The target was the urease accessory protein UreE from Alphaproteobacteria.

Target sequence (residues named without a prefix): MMITLEFEARFLRRKRMLTDCGLPFIVDLPETVSLDAGDAFLLDDGRRVIVRAAAEPVVEIRHKNLAKIAWHIGNRHTPCEIRQDYLVIRRDHVLEDLLVRLGTTLAIAEAPFNPEGGAYGVGRTHGHAH

Starting antibody Fv (heavy chain H: and light chain L:, each numbered sequentially): VH: EVQLVESGGGLVQPGGSLRLSCAASGFTYSSYVDHWVRQAPGKGLEWVGWIVNLTGLTDYADSVKGRFTISADTSKNTAYLQMNSLRAEDTAVYYCARMNNSAHYWGQGTLVTVSS VL: DIQMTQSPSSLSASVGDRVTITCRASQDIYDNLAWYQQKPGKAPKLLIYSADLLKSGVPSRFSGSGSGTDFTLTISSLQPEDFATYYCQQDDLFSFTFGQGTKVEIK

Structure prediction before any mutation:
């Protein structure tokens, strides 16, 4: 079974939810967790509910020096997806204005958002995600 | 851009009937719960009922059970609130709200006035 | 049914003041609490979800805290546009319970 979630909905501890096919279930975890696409809930009856990232409003960011741009985004503690040739953030008019002033090219899209995790994958360090 | 738009509000006499619509656009999720919430003039928000889009399962507040019916047409992405045996205390702005696992969306409301 | 009780029912404050609104649930709702702002003639606007997570686009002067049964919304420095009524809500797909509201008036 599948559950499709936007980024903000992938931080859970205890909540009633619906699978993509309309089956209700209860998430009941000992701690709040950050879920990545491909993670799964194991239900009491042995069935699995696999997490997928929902398409949501994002902006694709292009620049000749992506490392510099990524540093500015990270300095603001903004979740950022890193691709080979561009960066992705969720729509944020204030940060988008800053990025334009930094000389970036922005493209609006509806796409799954899978931001970069913490260093070495340790902890989903999301000051604004918890 | 995602939107919810209520329609069908108006003036109706006590004992009358009215059908509200909640038309949704710009949503890509397949599974959600549509709620009806009302607000009497100068009062707070009161839950009326909900429908699960994929199963058609519904539930209602005790104050409206037996008088109100929620339905949906998923092919038109529209939820309906059928209100029968209307009373003066049903006078309110009626909102539809769509909830999925990710987000909450609200319409702008439609006014229902039940008065002689 | 879970009941949500807000306090105070109304308050008056000056621009720049720190404002605190409380909400108490009749049963443990963990962190499943949302805060809404509503201005006259408008639909409610979500500010805070999961008790302390700020909705995208909401000013950082808004913050939420609490878990279990006792929750707080704080406005760290009140602005003229913050004149509104605030509601807490049990955030559940199938149980949609609101507090009675707190009206914030700017002096």
């Amino acid at each position: 079974m599948m559950i499709t979630l936007e980024f903000e909905a992938r931080f859970l501890r205890r909540k009633r939810m619906l699978t993509d096919c309309g089956l209700p279930f209860i998430v009941d975890l000992p701690e709040t967790v950050s879920l990545d696409a491909g993670d799964a809930f194991l239900l009491d009856d042995g069935r699995r509910v696999i997490v997928r990232a929902a398409a949501e409003p994002v902006v694709e960011i292009r620049h000749k020096n992506l490392a510099k741009i990524a540093w500015h985004i990270g300095n603001r503690h903004t979740p950022c997806e890193i691709r080979q040739d561009y960066l992705v953030i969720r729509r944020d008019h204030v940060l988008e204005d800053l990025l334009v002033r930094l000389g970036t090219t922005l493209a609006i899209a509806e796409a799954p958002f899978n931001p970069e995790g913490g260093a070495y994958g340790v902890g989903r360090t999301h000051g604004h995600a918890h | 851009e995602v939107q919810l738009v209520e329609s069908g509000g108006g003036l109706v006499q006590p004992g009358g009937s009215l059908r509200l619509s909640c038309a949704a656009s710009g949503f890509t999720y397949s599974s959600y719960v549509d709620h009806w919430v009302r607000q009497a003039p100068g009062k707070g928000l009161e839950w009326v009922g909900w429908i699960v889009n994929l199963t058609g399962l519904t539930d209602y507040a005790d104050s409206v059970k037996g008088r109100f019916t929620i339905s949906a047409d998923t092919s038109k992405n529209t939820a309906y609130l059928q209100m029968n045996s209307l009373r003066a205390e049903d006078t309110a702005v009626y909102y539809c709200a769509r909830m999925n696992n990710s987000a909450h969306y609200w319409g702008q409301g439609t006014l229902v006035t039940v008065s002689s | 049914d879970i009941q949500m009780t807000q306090s105070p029912s109304s308050l008056s404050a000056s621009v720049g003041d720190r404002v605190t609104i409380t909400c108490r649930a009749s049963q443990d709702i963990y962190d499943n609490l949302a805060w809404y702002q509503q201005k006259p003639g408008k639909a409610p606007k979500l500010l805070i979800y999961s008790a302390d997570l700020l909705k995208s686009g909401v000013p950082s002067r808004f913050s939420g805290s609490g878990s279990g049964t006792d929750f707080t919304l704080t406005i760290s420095s009140l602005q003229p546009e913050d004149f509104a009524t605030y509601y807490c809500q049990q955030d559940d797909l199938f149980s949609f319970t609101f507090g009675q509201g707190t009206k914030v008036e700017i002096k």

All structures and binding outcomes here were predicted by computer, and none was measured.

## Step 1: L:Phe94

Consider L:p.Phe94Trp, which was predicted to weaken binding relative to the starting design. In CDR-L3, the phenylalanine had rested against the target's Arg16, Leu18 and Pro24, whereas the variant could not be placed reliably. The larger indole may have been too much for that patch, and phenylalanine stayed.

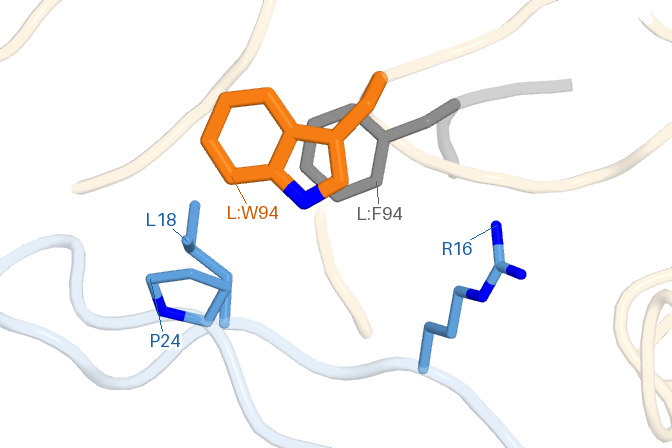
L:p.Phe94Trp, with the old side chain in gray, the new one in orange and target Arg16, Leu18 and Pro24 in blue. Throughout, dashed lines are the polar contacts of just the one model drawn; only those that persist from model to model count as bonds in the text.

## Step 2: L:Tyr30

If L:p.Tyr30Asp were made, the prediction ran, binding would improve. This CDR-L1 tyrosine had lain against Arg14 and hydrogen-bonded to it. Aspartate touched both Arg13 and Arg14 and formed salt bridges with them, so a carboxylate seemed the better partner for this basic stretch. The variant became the running best.

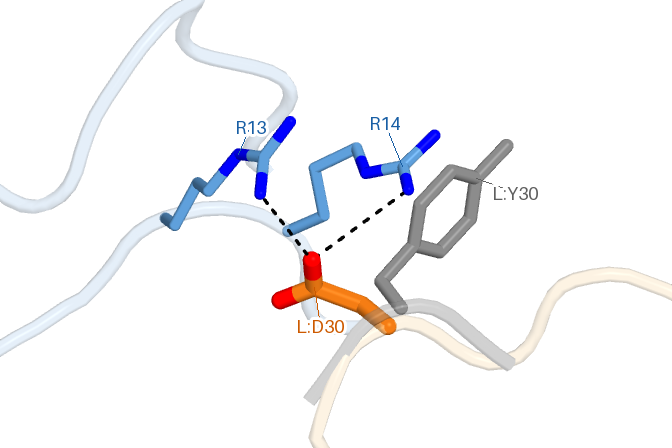
L:p.Tyr30Asp beside target Arg13 and Arg14.

## Step 3: H:Ser31 and L:Leu93

With H:p.Ser31Met/L:p.Leu93Lys in place, modelled binding was far worse than for the running best. The CDR-H1 serine had hydrogen-bonded to the Thr19 backbone and contacted Asp20, while the CDR-L3 leucine had covered Met17 and Leu18. No dependable complex emerged. Either bulk near the backbone or charge on a hydrophobic patch could have been responsible.

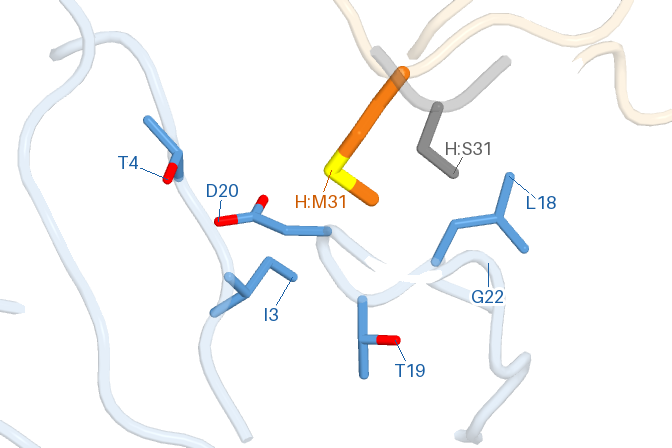
H:p.Ser31Met, overlaid on the earlier design's pose, near target Leu18, Thr19, Asp20 and Gly22.

## Step 4: H:Tyr32 and L:Asp28

Consider H:p.Tyr32Pro/L:p.Asp28Glu, which sharply worsened predicted binding. H:Tyr32 in CDR-H1 had only grazed Leu18, and L:Asp28 in CDR-L1 had formed a salt bridge with Arg14. The variant's placement was uncertain. Proline might have distorted its loop, or glutamate's extra length might have misplaced the charge, but the effects were not separated.

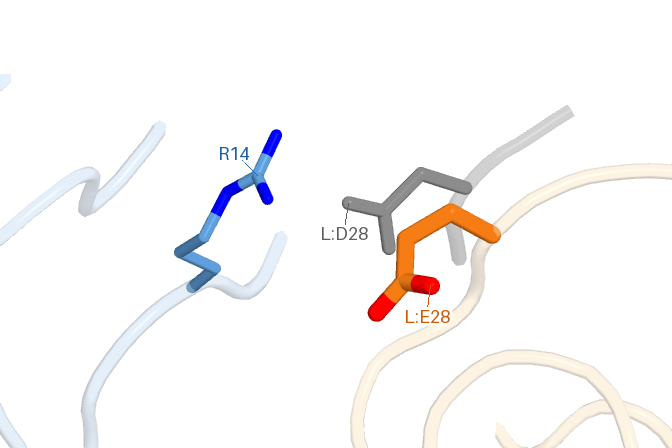
L:p.Asp28Glu beside target Arg14.

## Step 5: L:Asp92

If L:p.Asp92Gly were made, binding was expected to suffer. The CDR-L3 aspartate had leaned on Arg16 and paired with its charge, while glycine made no lasting target contact. The hydrogen bond from H:Ser30 to the Asp20 backbone also disappeared. Losing the salt bridge was the likeliest cause, and aspartate was retained.

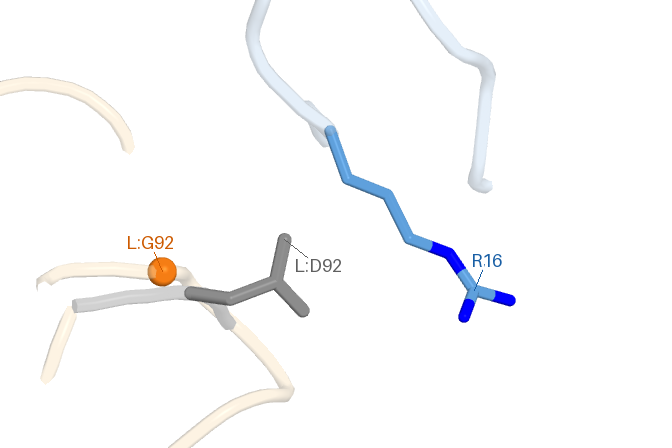
L:p.Asp92Gly beside target Arg16.

## Step 6: L:Phe94

With L:p.Phe94Glu in place, the target was predicted to be engaged far more poorly. Phenylalanine had contacted Arg16 and Pro24 in the running best, and the variant gave no trustworthy arrangement. A nearby arginine might seem to invite an acid, but its aliphatic stem and the proline ring probably called for a nonpolar partner.

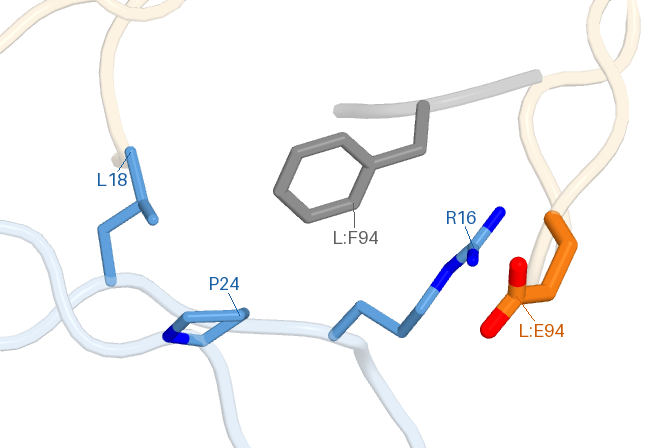
L:p.Phe94Glu, overlaid on the earlier design's pose, with target Arg16, Leu18 and Pro24.

## Step 7: L:Asp92

Consider L:p.Asp92Ser, which lowered predicted binding. Serine merely brushed Arg16, where aspartate had supplied close contact and a salt bridge. Taken with the glycine result, this suggested that a small polar group could not stand in for the negative charge.

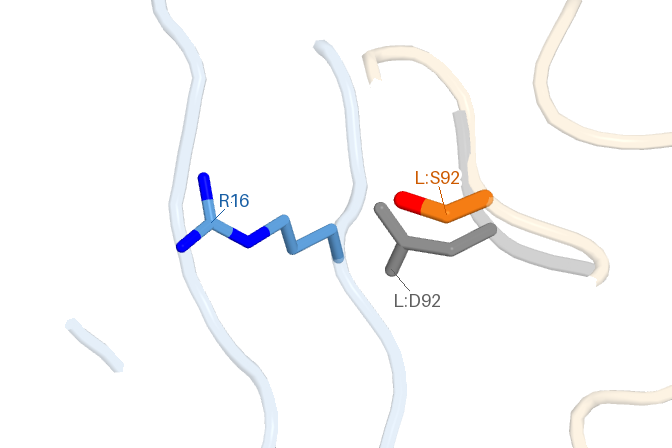
L:p.Asp92Ser beside target Arg16.

## Step 8: H:Ser31

If H:p.Ser31Phe were made, computed binding would be severely compromised. Serine had sat against Asp20, hydrogen-bonded to the Thr19 backbone, and the variant found no convincing position on the target. A phenyl ring has no hydroxyl to offer and probably needed more room than this site allowed.

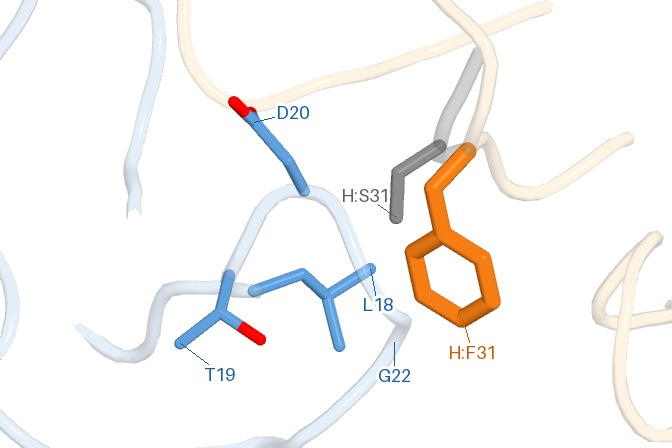
H:p.Ser31Phe with target Leu18, Thr19, Asp20 and Gly22.

## Step 9: H:Asn101

With H:p.Asn101Trp in place, predicted engagement fell far below that of the running best. This CDR-H3 asparagine had nestled against Leu5 and Met17 while hydrogen-bonding to the Leu18 backbone. Tryptophan's contacts could not be assigned with confidence. Despite its hydrophobic neighbours, the site apparently suited a compact residue that could satisfy the target's backbone.

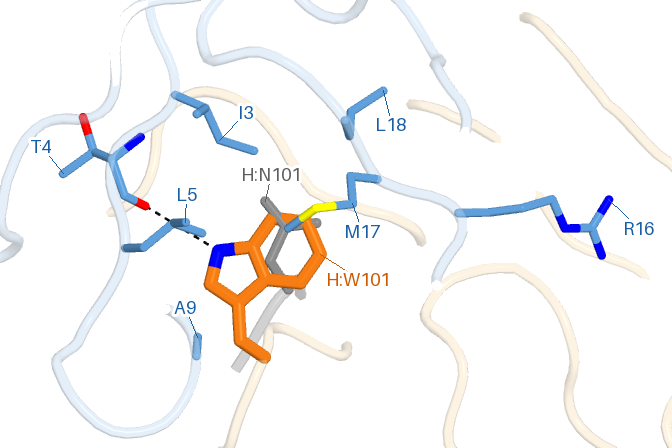
H:p.Asn101Trp among target residues including Leu5, Met17 and Leu18.

## Step 10: H:Ser102 and L:Leu53

Consider H:p.Ser102Asn/L:p.Leu53Val, which improved modelled binding. In CDR-H3, serine had contacted only Glu6 in the running best; asparagine kept that contact, reached Leu5 and hydrogen-bonded to the Glu6 backbone. In CDR-L2, leucine had made no persistent contact, and valine just skimmed Glu8. The asparagine's new interactions offered a plausible explanation, but neither substitution was tested alone. Both were carried forward.

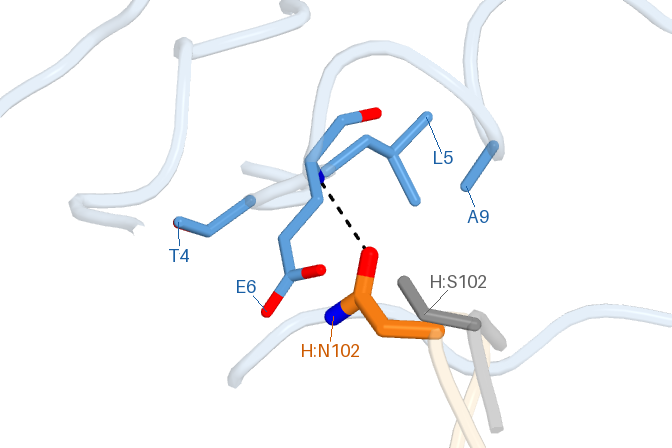
H:p.Ser102Asn with target Thr4, Leu5, Glu6 and Ala9.

## Step 11: L:Tyr49

If L:p.Tyr49Arg were made, binding was predicted to strengthen. This framework tyrosine had made glancing contact with Glu8. Arginine instead lay near Lys15, a normally unfavorable meeting of positive charges, while elsewhere H:Ser31 gained a hydrogen bond to the Gly22 backbone. The local contacts did not explain the gain. The substitution joined the running best.

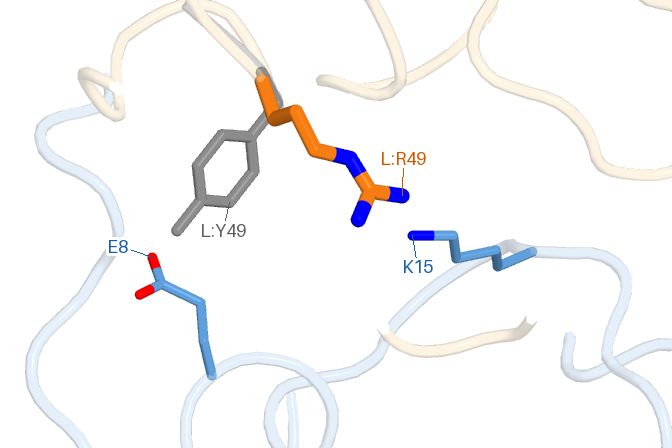
L:p.Tyr49Arg with target Glu8 and Lys15.

## Step 12: H:Tyr32

With H:p.Tyr32Gly in place, the target was predicted to be engaged about as well as by the running best. Both residues lay at the fringe of Leu18. L:Phe94 gained contact with Leu18, but H:Ser30 and H:Ser31 lost their hydrogen bonds to the target backbone, and L:Val53 left Glu8. The ring appeared dispensable, though the substitution was not adopted.

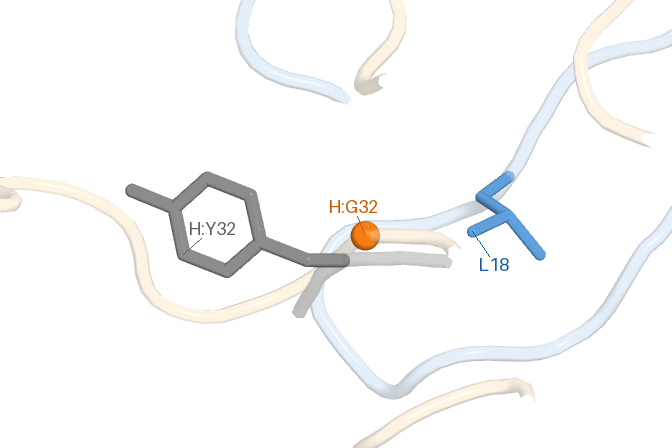
H:p.Tyr32Gly beside target Leu18.

## Step 13: H:Asn102

Consider H:p.Asn102Glu, which greatly weakened computed binding. By then asparagine was hydrogen-bonding to the backbone of both Thr4 and Glu6. Glutamate kept the Glu6 bond and the packing against Leu5 and Glu6, but lost the Thr4 bond and brought its charge close to Glu6. Contacts also vanished between H:Tyr29 and Ala54, H:Ser31 and Gly22, and L:Val53 and Glu8. Repulsion plausibly unsettled the wider interface.

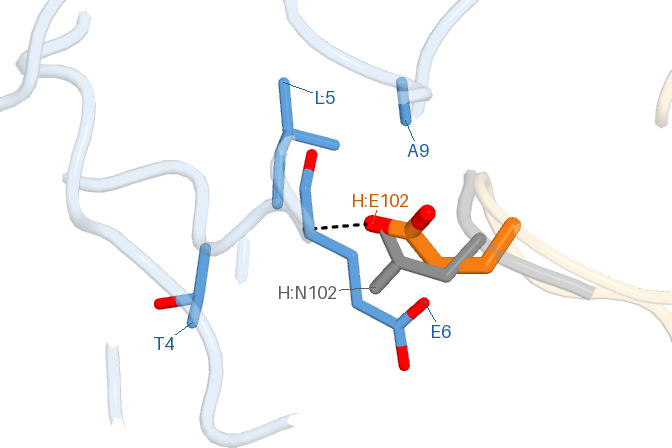
H:p.Asn102Glu with target Thr4, Leu5, Glu6 and Ala9.

## Step 14: H:Leu57 and L:Asp92

If H:p.Leu57Tyr/L:p.Asp92Glu were made, binding was expected to decline. In CDR-H2, leucine's marginal contact with Pro24 gave way to a tyrosine with no stable partner on the target. L:Glu92 kept the charge but lost the salt bridge, scarcely meeting Arg16. That hinted that side-chain length mattered too, although the tyrosine could have contributed.

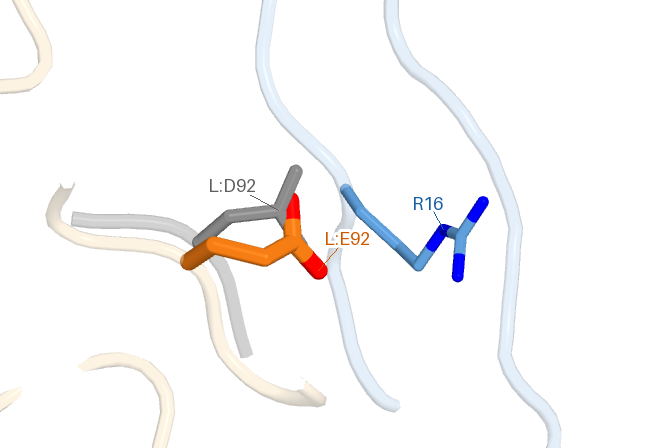
L:p.Asp92Glu beside target Arg16.

## Step 15: L:Asp91

With L:p.Asp91Val in place, modelled engagement was worse than for the running best. This CDR-L3 aspartate, salt-bridged to Lys15 at the start, now touched it only lightly, and valine held no contact. L:Arg49 exchanged its proximity to Lys15 for a salt bridge with Glu8, and L:Asp28 gained one with Arg13, while H:Ser31 lost its Gly22 bond and L:Val53 its Glu8 contact. These mixed changes left the decline without a clear cause.

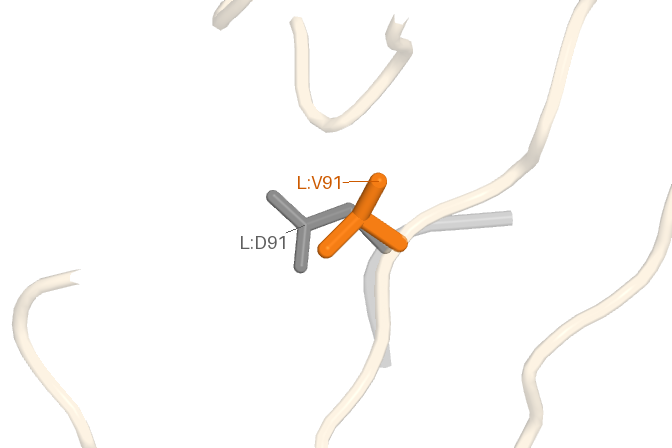
L:p.Asp91Val, with no target residue near enough to be drawn.

## Step 16: H:Ser31

Consider H:p.Ser31Tyr, which made predicted binding much worse. Tyrosine spread over Asp20, Cys21 and Gly22 but gave up serine's hydrogen bond to the Gly22 backbone. Although L:Phe94 picked up Leu18, H:Ser30 lost its bond to Asp20 and H:Tyr29 its contact with Ala54. Consistent with the methionine and phenylalanine variants, bulk here seemed a poor exchange for close backbone hydrogen bonding.

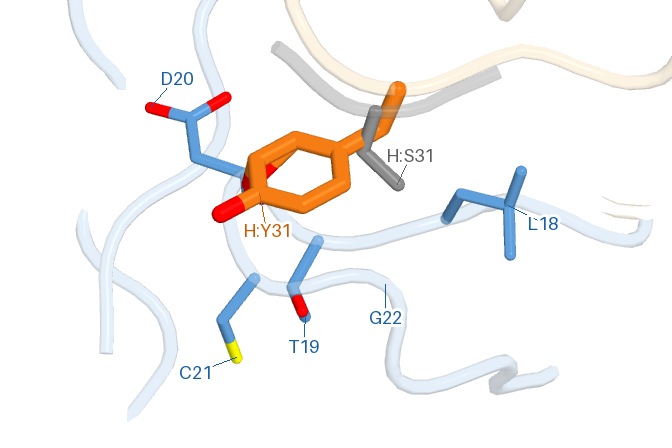
H:p.Ser31Tyr with target Leu18, Thr19, Asp20, Cys21 and Gly22.

## The overall best

The best design came from step 11 and carried H:p.Ser102Asn/L:p.Tyr30Asp/L:p.Tyr49Arg/L:p.Leu53Val. It was predicted to bind far better than the start, with a confidently modelled interface.

Final sequence: VH: EVQLVESGGGLVQPGGSLRLSCAASGFTYSSYVDHWVRQAPGKGLEWVGWIVNLTGLTDYADSVKGRFTISADTSKNTAYLQMNSLRAEDTAVYYCARMNNNAHYWGQGTLVTVSS VL: DIQMTQSPSSLSASVGDRVTITCRASQDIDDNLAWYQQKPGKAPKLLIRSADVLKSGVPSRFSGSGSGTDFTLTISSLQPEDFATYYCQQDDLFSFTFGQGTKVEIK

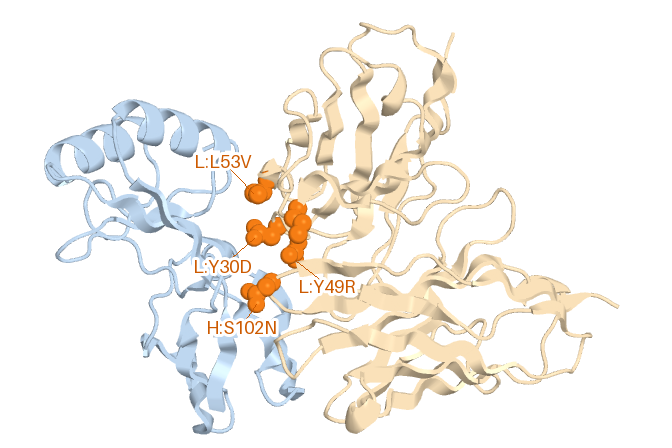
The final complex, with the target in pale blue, the binder in pale orange and side chains differing from the start as orange spheres.

## What the predictions favored

On the light chain, the predictions favored aspartates facing the target's arginines: L:Asp28 and L:Asp30 at Arg13 and Arg14, and L:Asp92 at Arg16. Beside them, L:Leu93 supplied nonpolar contact with Met17, and L:Phe94 with Arg16 and Pro24. L:Asp91 and L:Arg49 were preferred for less obvious reasons, and L:Val53 was supported only together with H:Asn102.

On the heavy chain, they favored compact, neutral, polar residues hydrogen-bonding to the target's backbone: H:Ser30 and H:Ser31 along the loop from Asp20 to Gly22, H:Asn101 at Leu18, and H:Asn102 at Thr4 and Glu6.

They argued against large side chains at H:31 and H:101, an acid at H:102, tryptophan or glutamate at L:94, and giving up the aspartate at L:92.